The binder covers a patch of RemB, an extracellular matrix regulator from Bacillus, that takes in a helical stretch and the strands and loops beside it. Nonpolar side chains make up part of this surface, with lysines, glutamines and a glutamate among them. The binder is an antibody Fv, numbered sequentially along each chain. All structures and binding outcomes here are computed, and none has been measured.

Target: MYISIGGDQVVKAKDLLAVLDCQTVKNSSSVQEFLGKWPVKPIQIGTDTCKSIVVTANHIYFSPLSSSTLIKRSKRGPLYD

Starting design: VH: QVQLVQSGAEVKKPGSSVKVSCKASGGFERYAKFSWVRQAPGQGLEWMGWILPIFGDTNYAQKFQGRVIITADESSNTAYMELNSLKSEDTAVYYCAKPDPNSPNNYDWLTSRVFGIWGQGTMVTVSS VL: DIVLTQTPLSLPVSLGDQASISCRSSQSLVDSDGDNLLHWYLQKPGQSPKLLIYKASNRASGVPDRFSGSGSGTDFTLKISRVEAEDLGVYFCSQDVNFKTATFGAGTKLELK

The predicted pose of the binder on its target:
């Protein structure tokens, strides 16, 4: 199952490790330090203000979609086309 | 490669303001801190502050708090530094600087102030 | 605030000499991963600063191997094994260990005797 995370970007639901709210990350130096040490360059989705940070096994994405929106999408079952 | 190209030299009177621009011609990374650093003639480097465009956050050195405003325009790939209430001691070359997105130190994105890329500098002269 | 103290402030050399520049910090520059967040820049006359060394000991791209950085915690050294004419200028250390600020040392001018 694939989840749209903004623009044309999709990720596999099973590869999704975390969805972080950008406002929460903005206020936490320890989370910023952890994410900043990620070994690959993050992927920016469009030019809109970041609402969520999507952490997968391979990449970190800056998404214009809210964390609540992405969490709802991740709960869709196999019958969702 | 990202290159930082700054606006031209300015001559200002005490009490006025200056706004210096810094355009990133090879692309604009919103997850990297853009810093401003100044150098008075014959003096050392002085960090002024940064903007982190992805969050819209800024932080300023205590010395400049209340007088400096750093902004970014993501649609034009340009950062700005505005310094208000100018004094003669504000006469300096003003640099923009950022981490190099193509070096190993870019793994400290969000947090890094390792200045791998510098603008050419903008001379601001404050005189009556 | 973290203060960086560079010594000496002026370092007269002859070409071919070994040069050694010290940067001492008022606080530890070690981050949570054990990295030393101390960096070195060279500013040649009339030019913008250029990154030489990041995280105490890593040479930036294109920097000759005659430049080496060492040290940890609060005491750091930049060494030039054999000074060449293009190495002349002012050397600055900097730190970015906390997430809000950066600071620079006052600089060390490497100049001919």
């Amino acid at each position: 199952m694939y989840i749209s995370i903004g623009g044309d970007q999709v990720v596999k639901a099973k590869d999704l490790l975390a969805v972080l709210d950008c406002q929460t990350v903005k206020n936490s130096s320890s989370v910023q330090e952890f994410l900043g040490k990620w070994p690959v360059k993050p992927i920016q989705i469009g030019t809109d203000t970041c609402k969520s940070i999507v952490v997968t096994a391979n990449h970190i994405y800056f998404s214009p979609l809210s964390s609540s929106t992405l969490i709802k999408r991740s709960k869709r079952g196999p019958l969702y086309d | 490669q990202v290159q930082l190209v700054q606006s031209g030299a300015e001559v200002k009177k005490p009490g006025s303001s200056v706004k210096v621009s810094c355009k990133a011609s090879g692309g604009f990374e919103r997850y990297a801190k853009f810093s401003w650093v100044r150098q008075a003639p014959g003096q050392g480097l002085e960090w002024m502050g940064w903007i982190l465009p992805i969050f819209g956050d800024t932080n300023y050195a205590q010395k400049f708090q209340g007088r400096v405003i750093i902004t970014a325009d993501e649609s034009s790939n340009t950062a700005y530094m505005e310094l208000n209430s100018l004094k003669s001691e504000d006469t300096a070359v003003y640099y923009c600087a950022k981490p190099d997105p193509n070096s190993p130190n870019n793994y400290d994105w969000l947090t890094s102030r390792v200045f791998g890329i510098w603008g050419q500098g903008t001379m601001v002269t404050v005189s009556s | 605030d973290i203060v960086l103290t560079q010594t000496p402030l002026s370092l007269p050399v002859s070409l071919g000499d070994q040069a050694s520049i010290s940067c001492r910090s008022s606080q530890s520059l070690v981050d949570s991963d054990g990295d030393n967040l101390l960096h070195w820049y060279l500013q040649k006359p009339g030019q913008s600063p250029k990154l030489l060394i990041y995280k105490a000991s890593n040479r930036a791209s294109g920097v000759p191997d005659r430049f080496s950085g060492s040290g940890s915690g609060t005491d750091f050294t930049l060494k030039i094994s054999r000074v060449e004419a293009e190495d002349l200028g002012v050397y600055f250390c900097s730190q970015d260990v906390n997430f809000k600020t950066a600071t620079f040392g006052a600089g060390t001018k490497l100049e001919l005797k």

Each variant is compared with the template, meaning the best design so far.

## Variant 1: CDR-H1, H2 and L3

Heavy-chain E29→T + F55→I + D57→S with light-chain F99→D is predicted to be very detrimental to binding. In the template, heavy-chain F55 lies against target C22, V25, K26 and I53, heavy-chain D57 meets K26, and light-chain F99 rests on target S29 and E33. The variant has no reliable docking position. Losing both aromatic rings is a plausible cause, though the changes can't be separated.

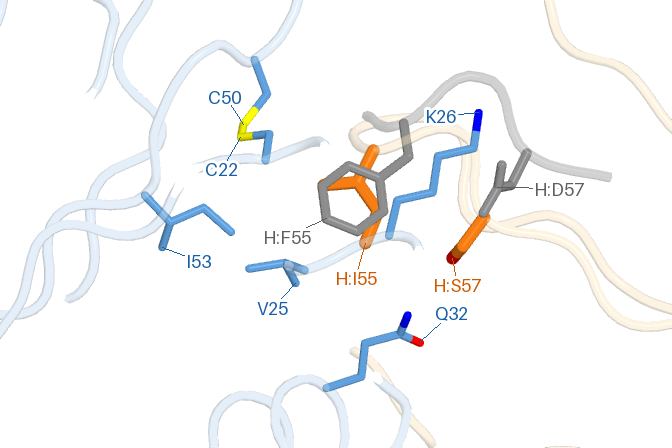
Heavy-chain F55→I + D57→S near target C22, V25, K26 and I53, with old side chains gray, new ones orange and target residues blue. Only one of the repeated predictions is pictured each time, with dashes for its possible hydrogen bonds; the text counts only contacts that most of the models share.

## Variant 2: heavy-chain 110

Swap in heavy-chain L110→N and the binder ends up much weaker in the prediction. The leucine, in CDR-H3, sits against target Q32; with asparagine, the model can't place the antibody confidently. The two side chains are similar in size, which suggests that leucine's nonpolar surface is what counts.

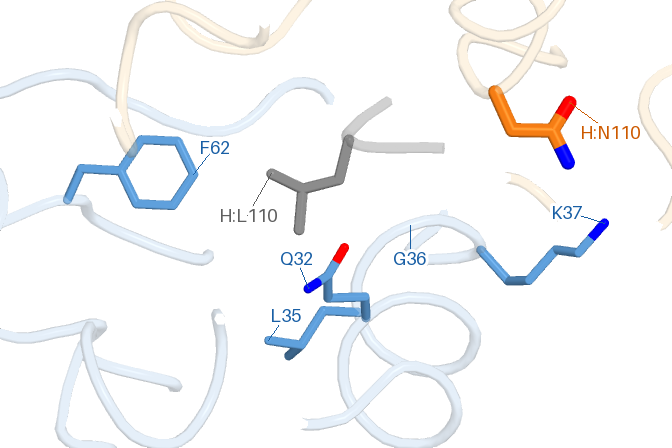
Heavy-chain L110→N overlaid on the template's pose, near target Q32, L35 and F62.

## Variant 3: CDR-H2 and H3

With heavy-chain I54→F + W109→F, the binder is predicted to underperform the template badly. I54 touches target C50 and F62, while W109 spreads across target L35, G36, P42, I60 and F62 and makes a backbone hydrogen bond with G36. No dependable pose remains. Both replacements are hydrophobic, so shape may matter too: phenylalanine is bulkier than isoleucine and smaller than tryptophan.

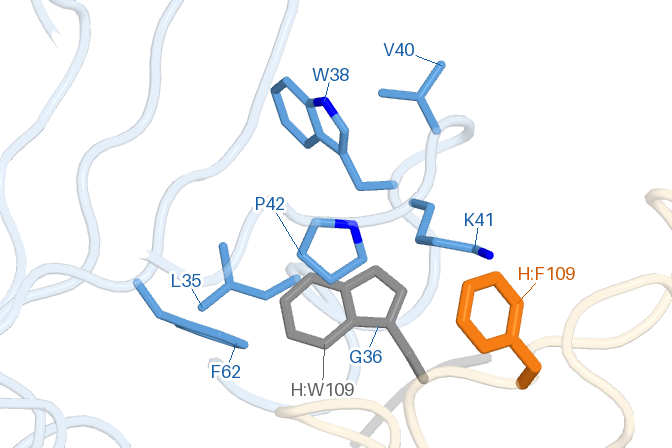
Heavy-chain W109→F overlaid on the template's pose, beside target L35, G36, P42 and F62.

## Variant 4: heavy-chain 32

Here's the deal with heavy-chain A32→Q: it is predicted to bind better. Neither side chain at this CDR-H1 position keeps contact with RemB. The gains appear elsewhere on the heavy chain: F28 makes a backbone hydrogen bond to target Q44, F55 reaches target Q32, and N102 hydrogen-bonds to target K41. The glutamine may work indirectly by adjusting the loops. This variant becomes the template.

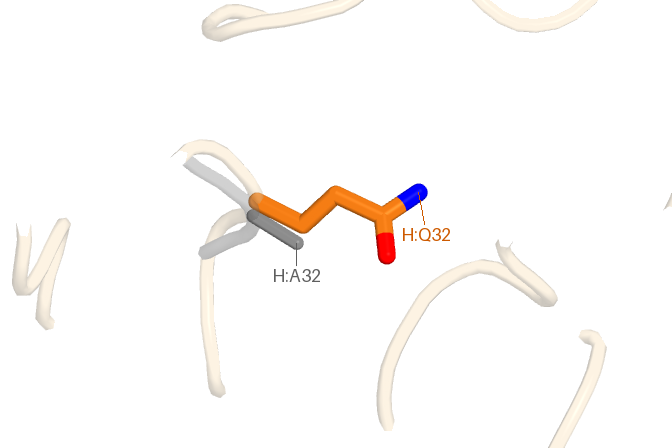
Heavy-chain A32→Q, with no target residue close enough to draw.

## Variant 5: heavy-chain 54 and 107

The heavy-chain I54→E + Y107→S variant is expected to bind far less tightly than the template. Y107 only grazes target G36, whereas I54 sits on target C50 and F62. The variant's placement is uncertain, and the likelier culprit is glutamate, whose charge would be costly to bury against those nonpolar residues.

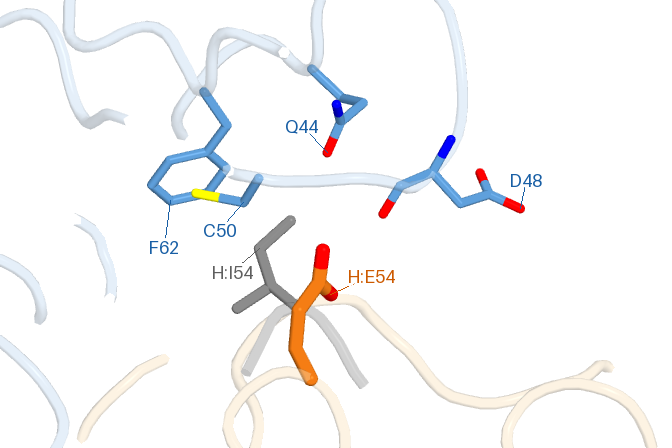
Heavy-chain I54→E beside target Q44, D48, C50 and F62.

## Variant 6: CDR-H1, H2, H3 and L1

Heavy-chain Y31→N + F55→Q + L110→Y with light-chain S32→E is likely to harm predicted binding severely. Heavy-chain Y31 covers target P42, Q44 and F62, and L110 now touches F62 too. The model finds no convincing complex. Amides replace two packing rings, tyrosine may crowd the leucine's site, and the light-chain serine that hydrogen-bonds to target E33 becomes a like charge. Any of these could contribute.

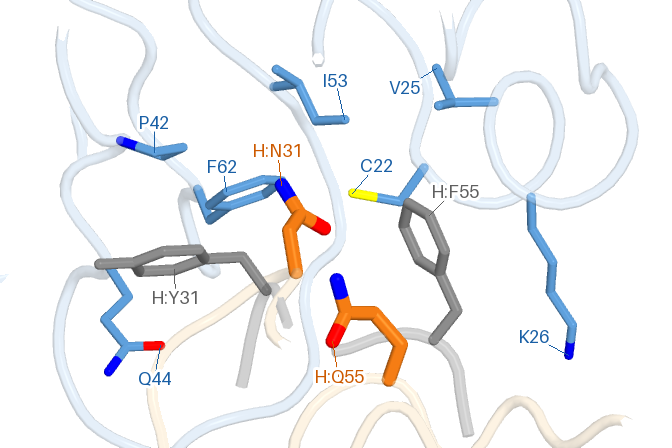
Heavy-chain Y31→N + F55→Q overlaid on the template's pose, near target V25, P42, I53 and F62.

## Variant 7: light-chain 99

Swap in light-chain F99→H and predicted binding stays about the same. Phenylalanine rests on target S29 and E33, while histidine only brushes E33. That loosening costs little, suggesting that this polar edge doesn't depend on a strongly hydrophobic ring. The template is unchanged.

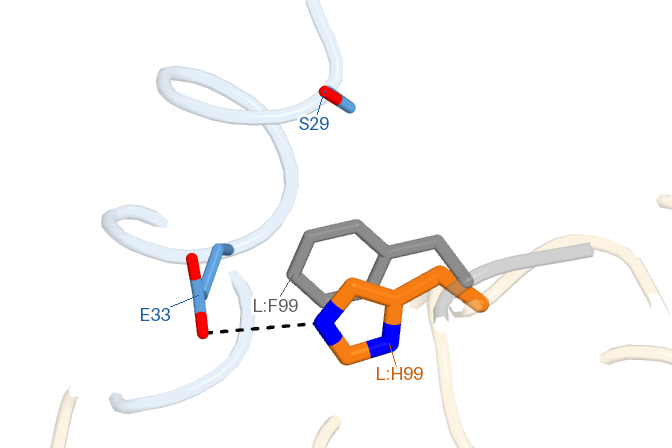
Light-chain F99→H beside target S29 and E33.

## Variant 8: CDR-H1, H3, L1 and L3

Heavy-chain F28→Y + P101→Y with light-chain D35→N + F99→Y falls far short of the template in the model. The new tyrosines do make contacts: heavy-chain Y101 leans on target K41, and light-chain Y99 adds a hydrogen bond to target E33. But light-chain 35 loses its faint contact with target K37, heavy-chain 28 and R30 both lose backbone hydrogen bonds to target Q44, and R30 loses its bond to target G46. Loosening CDR-H1 may outweigh the gains.

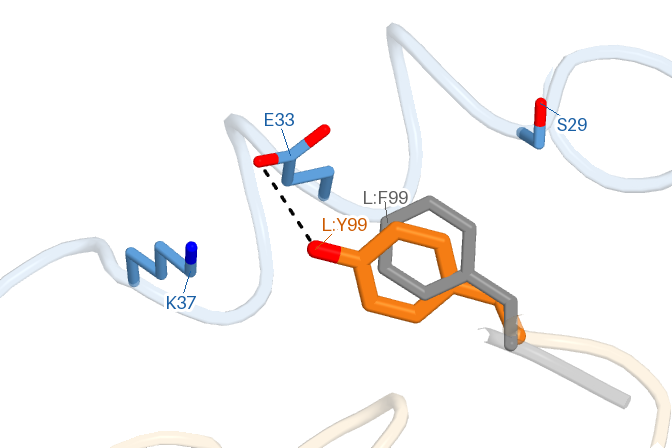
Light-chain F99→Y near target S29, E33 and K37.

## Variant 9: CDR-H2, H3 and L1

As for heavy-chain I54→E + N105→D + T111→S with light-chain D33→S, it is predicted to bind much worse. Glutamate again replaces the isoleucine, and again no trustworthy pose emerges. The variant also trims heavy-chain T111, which touches target Q32, and removes light-chain D33's salt bridge to target K37, so position 54 can't take all the blame.

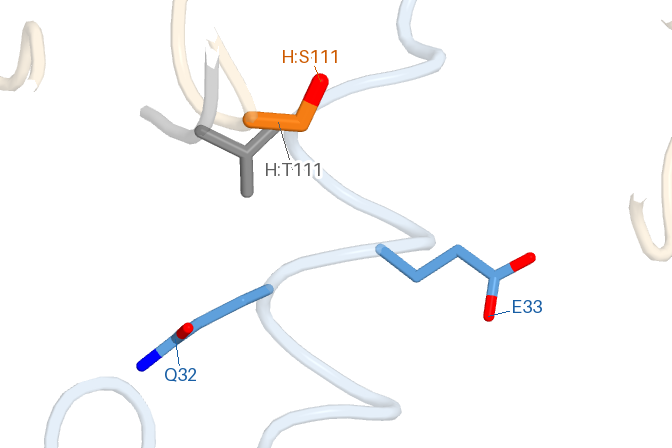
Heavy-chain T111→S beside target Q32 and E33.

## Variant 10: CDR-H1, L1 and L3

Taken together, heavy-chain R30→Y and light-chain D31→Q + D33→E + F99→H are expected to bind more tightly than the template. Light-chain D31 forms a salt bridge with target K37 but sits near the like-charged target E33. Glutamine packs against that glutamate and hydrogen-bonds to K37, plausibly relieving repulsion. Light-chain E33 touches K37 without the former salt bridge, and H99 rests on target S29 and E33.

Heavy-chain Y30 gives up arginine's bonds to target G46 and D48 but lies along Q44 and T47, while heavy-chain I54 gains a backbone hydrogen bond with target C50. No change can be credited alone, and all four carry forward.

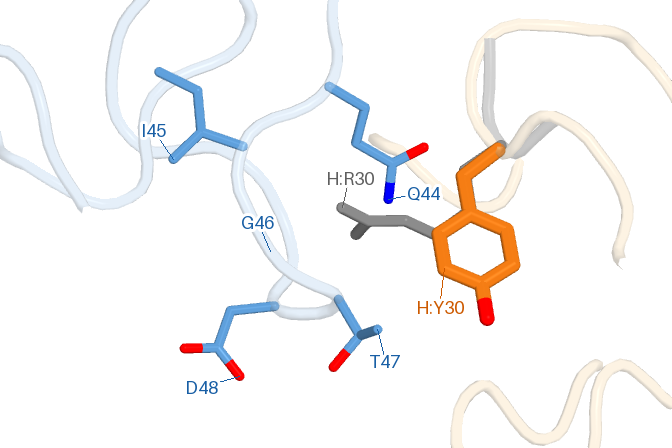
Heavy-chain R30→Y beside target Q44, G46, T47 and D48.

## Variant 11: CDR-H1, H3 and L3

Heavy-chain E29→Q + P101→Q + W109→L with light-chain H99→E is predicted to be strongly detrimental. Heavy-chain E29 and P101 hardly reach RemB, but W109 lies over target G36, K41 and P42 and hydrogen-bonds to the backbone of target W38. Leucine has neither the broad ring nor its NH, and light-chain E99 would face target E33. Either could explain why the docking becomes unreliable.

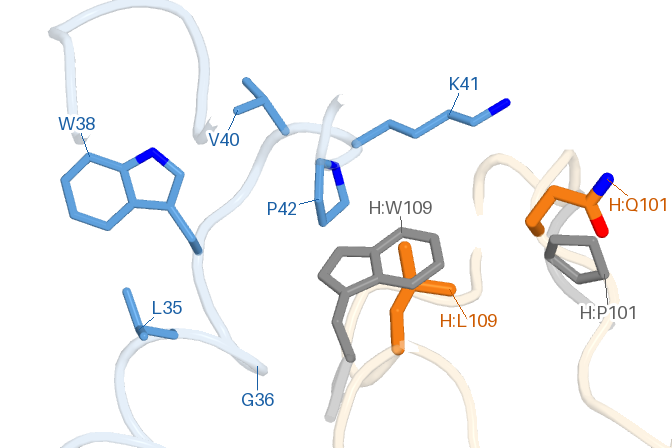
Heavy-chain W109→L + P101→Q near target G36, W38, K41 and P42.

## Variant 12: heavy-chain 54, 55, 57 and 107

Put in heavy-chain I54→S + F55→H + D57→I + Y107→N and the modelled binder ends up far weaker. In the template, I54 and F55 together cover target C22, V25, C50, I53 and F62, and Y107 makes a backbone hydrogen bond with target K37. The variant has no well-defined pose, probably in part because serine and histidine match that nonpolar patch poorly.

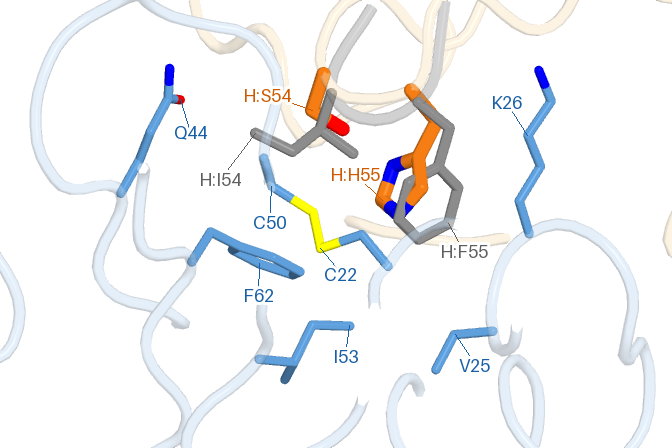
Heavy-chain F55→H + I54→S overlaid on the template's pose, near target C22, V25, C50, I53 and F62.

## Variant 13: heavy-chain 110 on the current template

Assessed here, heavy-chain L110→N greatly underperforms the template in predicted binding. Leucine packs against target Q32 and F62, whereas asparagine only skims Q32 and G36. The antibody shifts, and heavy-chain I54 and F55 lose their backbone bond and packing, respectively, with target C50. Together with variant 2, this suggests that the leucine helps seat the wider interface.

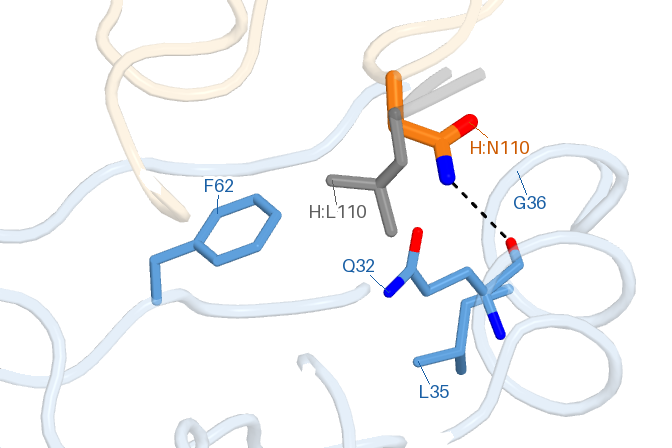
Heavy-chain L110→N near target Q32, L35, G36 and F62.

## Variant 14: heavy-chain 30 and 53

The story with heavy-chain Y30→T + P53→F is that predicted binding improves. Threonine drops the contact with target T47 but still packs on Q44 and hydrogen-bonds to it, now through its side chain. F53, in CDR-H2, only grazes target T47 and T49. These contacts don't clearly explain the gain, and both changes enter the template.

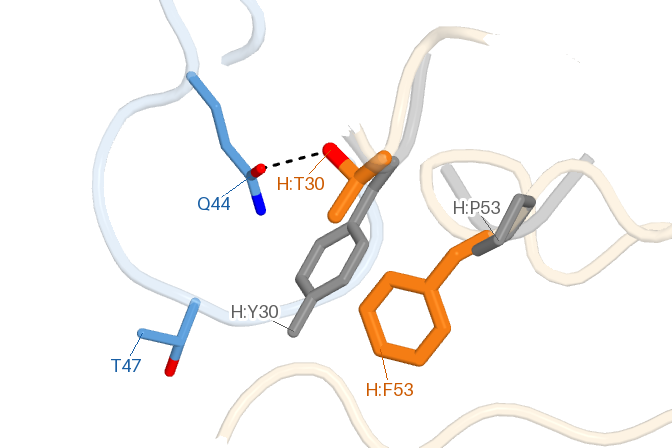
Heavy-chain Y30→T + P53→F near target Q44 and T47.

## Variant 15: CDR-H1, H2, H3 and L1

As a set, heavy-chain T30→L + I54→V + P101→Y and light-chain E33→D are expected to bind less tightly than the template. Heavy-chain L30 bonds to target Q44 through its backbone only, V54 keeps target C50 and F62 but no longer reaches Q44, and Y101 finds no steady partner. Heavy-chain N102 also loses its bond to target K41. Salt bridges form from light-chain D33 to target K37 and heavy-chain E29 to K41, but apparently don't compensate.

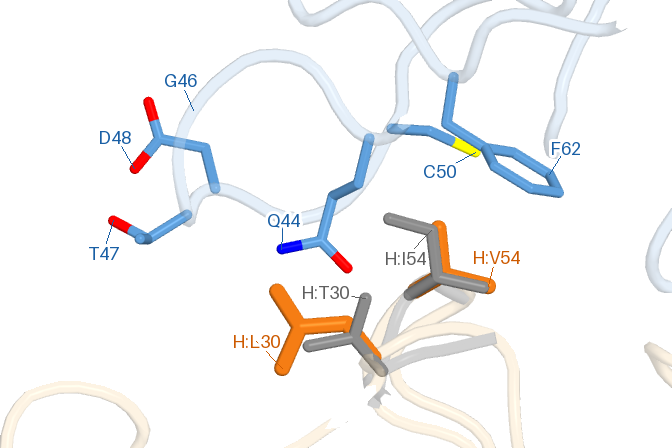
Heavy-chain I54→V + T30→L near target Q44, T47, C50 and F62.

## Variant 16: CDR-H1, H3 and L1

Heavy-chain Y31→V + N106→Q + W109→D with light-chain Q31→Y is likely to be very damaging to computed binding. It removes heavy-chain Y31 and W109, which both press on target P42, along with the light-chain glutamine that bonds to target K37. The model can't settle on a pose. A small, charged aspartate seems an especially poor substitute for tryptophan.

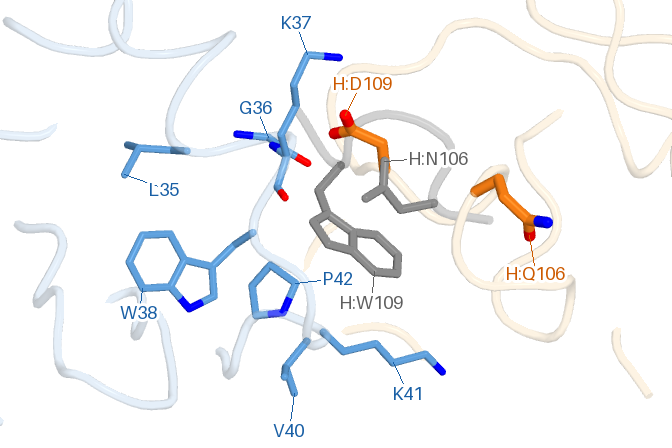
Heavy-chain W109→D + N106→Q overlaid on the template's pose, near target G36, V40, K41 and P42.

## The resulting design

Variant 14 is the best overall, with a confidently modelled interface and far better predicted binding than the start. It carries heavy-chain R30→T + A32→Q + P53→F and light-chain D31→Q + D33→E + F99→H.

Final design: VH: QVQLVQSGAEVKKPGSSVKVSCKASGGFETYQKFSWVRQAPGQGLEWMGWILFIFGDTNYAQKFQGRVIITADESSNTAYMELNSLKSEDTAVYYCAKPDPNSPNNYDWLTSRVFGIWGQGTMVTVSS VL: DIVLTQTPLSLPVSLGDQASISCRSSQSLVQSEGDNLLHWYLQKPGQSPKLLIYKASNRASGVPDRFSGSGSGTDFTLKISRVEAEDLGVYFCSQDVNHKTATFGAGTKLELK

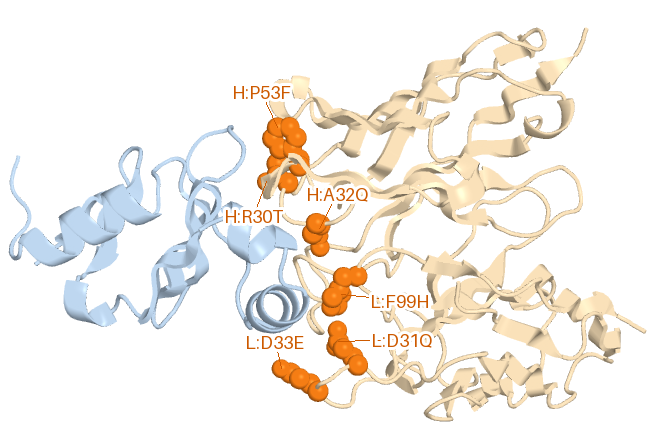
The final complex, with the target pale blue, the binder pale orange and side chains that differ from the start as orange spheres.

## What RemB wants from a binder

The predictions favor a nonpolar heavy-chain core: I54 on target C50 and F62, F55 on C22, V25 and I53, Y31 on P42 and F62, W109 along G36 to P42, and L110 on Q32, L35 and F62. Every variant altering this core is predicted to bind worse, though only L110 is changed in isolation.

Around it, they favor polar partners: heavy-chain T30 for target Q44, heavy-chain N102 for K41, light-chain Q31 and S32 for target E33, and acids at heavy-chain 108 and light-chain 35 for K37. Light-chain 99 accepts phenylalanine or histidine, and glutamine at heavy-chain 32 helps without touching RemB.

The predictions argue against shrinking the core rings, putting polar or charged side chains in the core, aiming acids at target E33, and trading a close fit for extra salt bridges.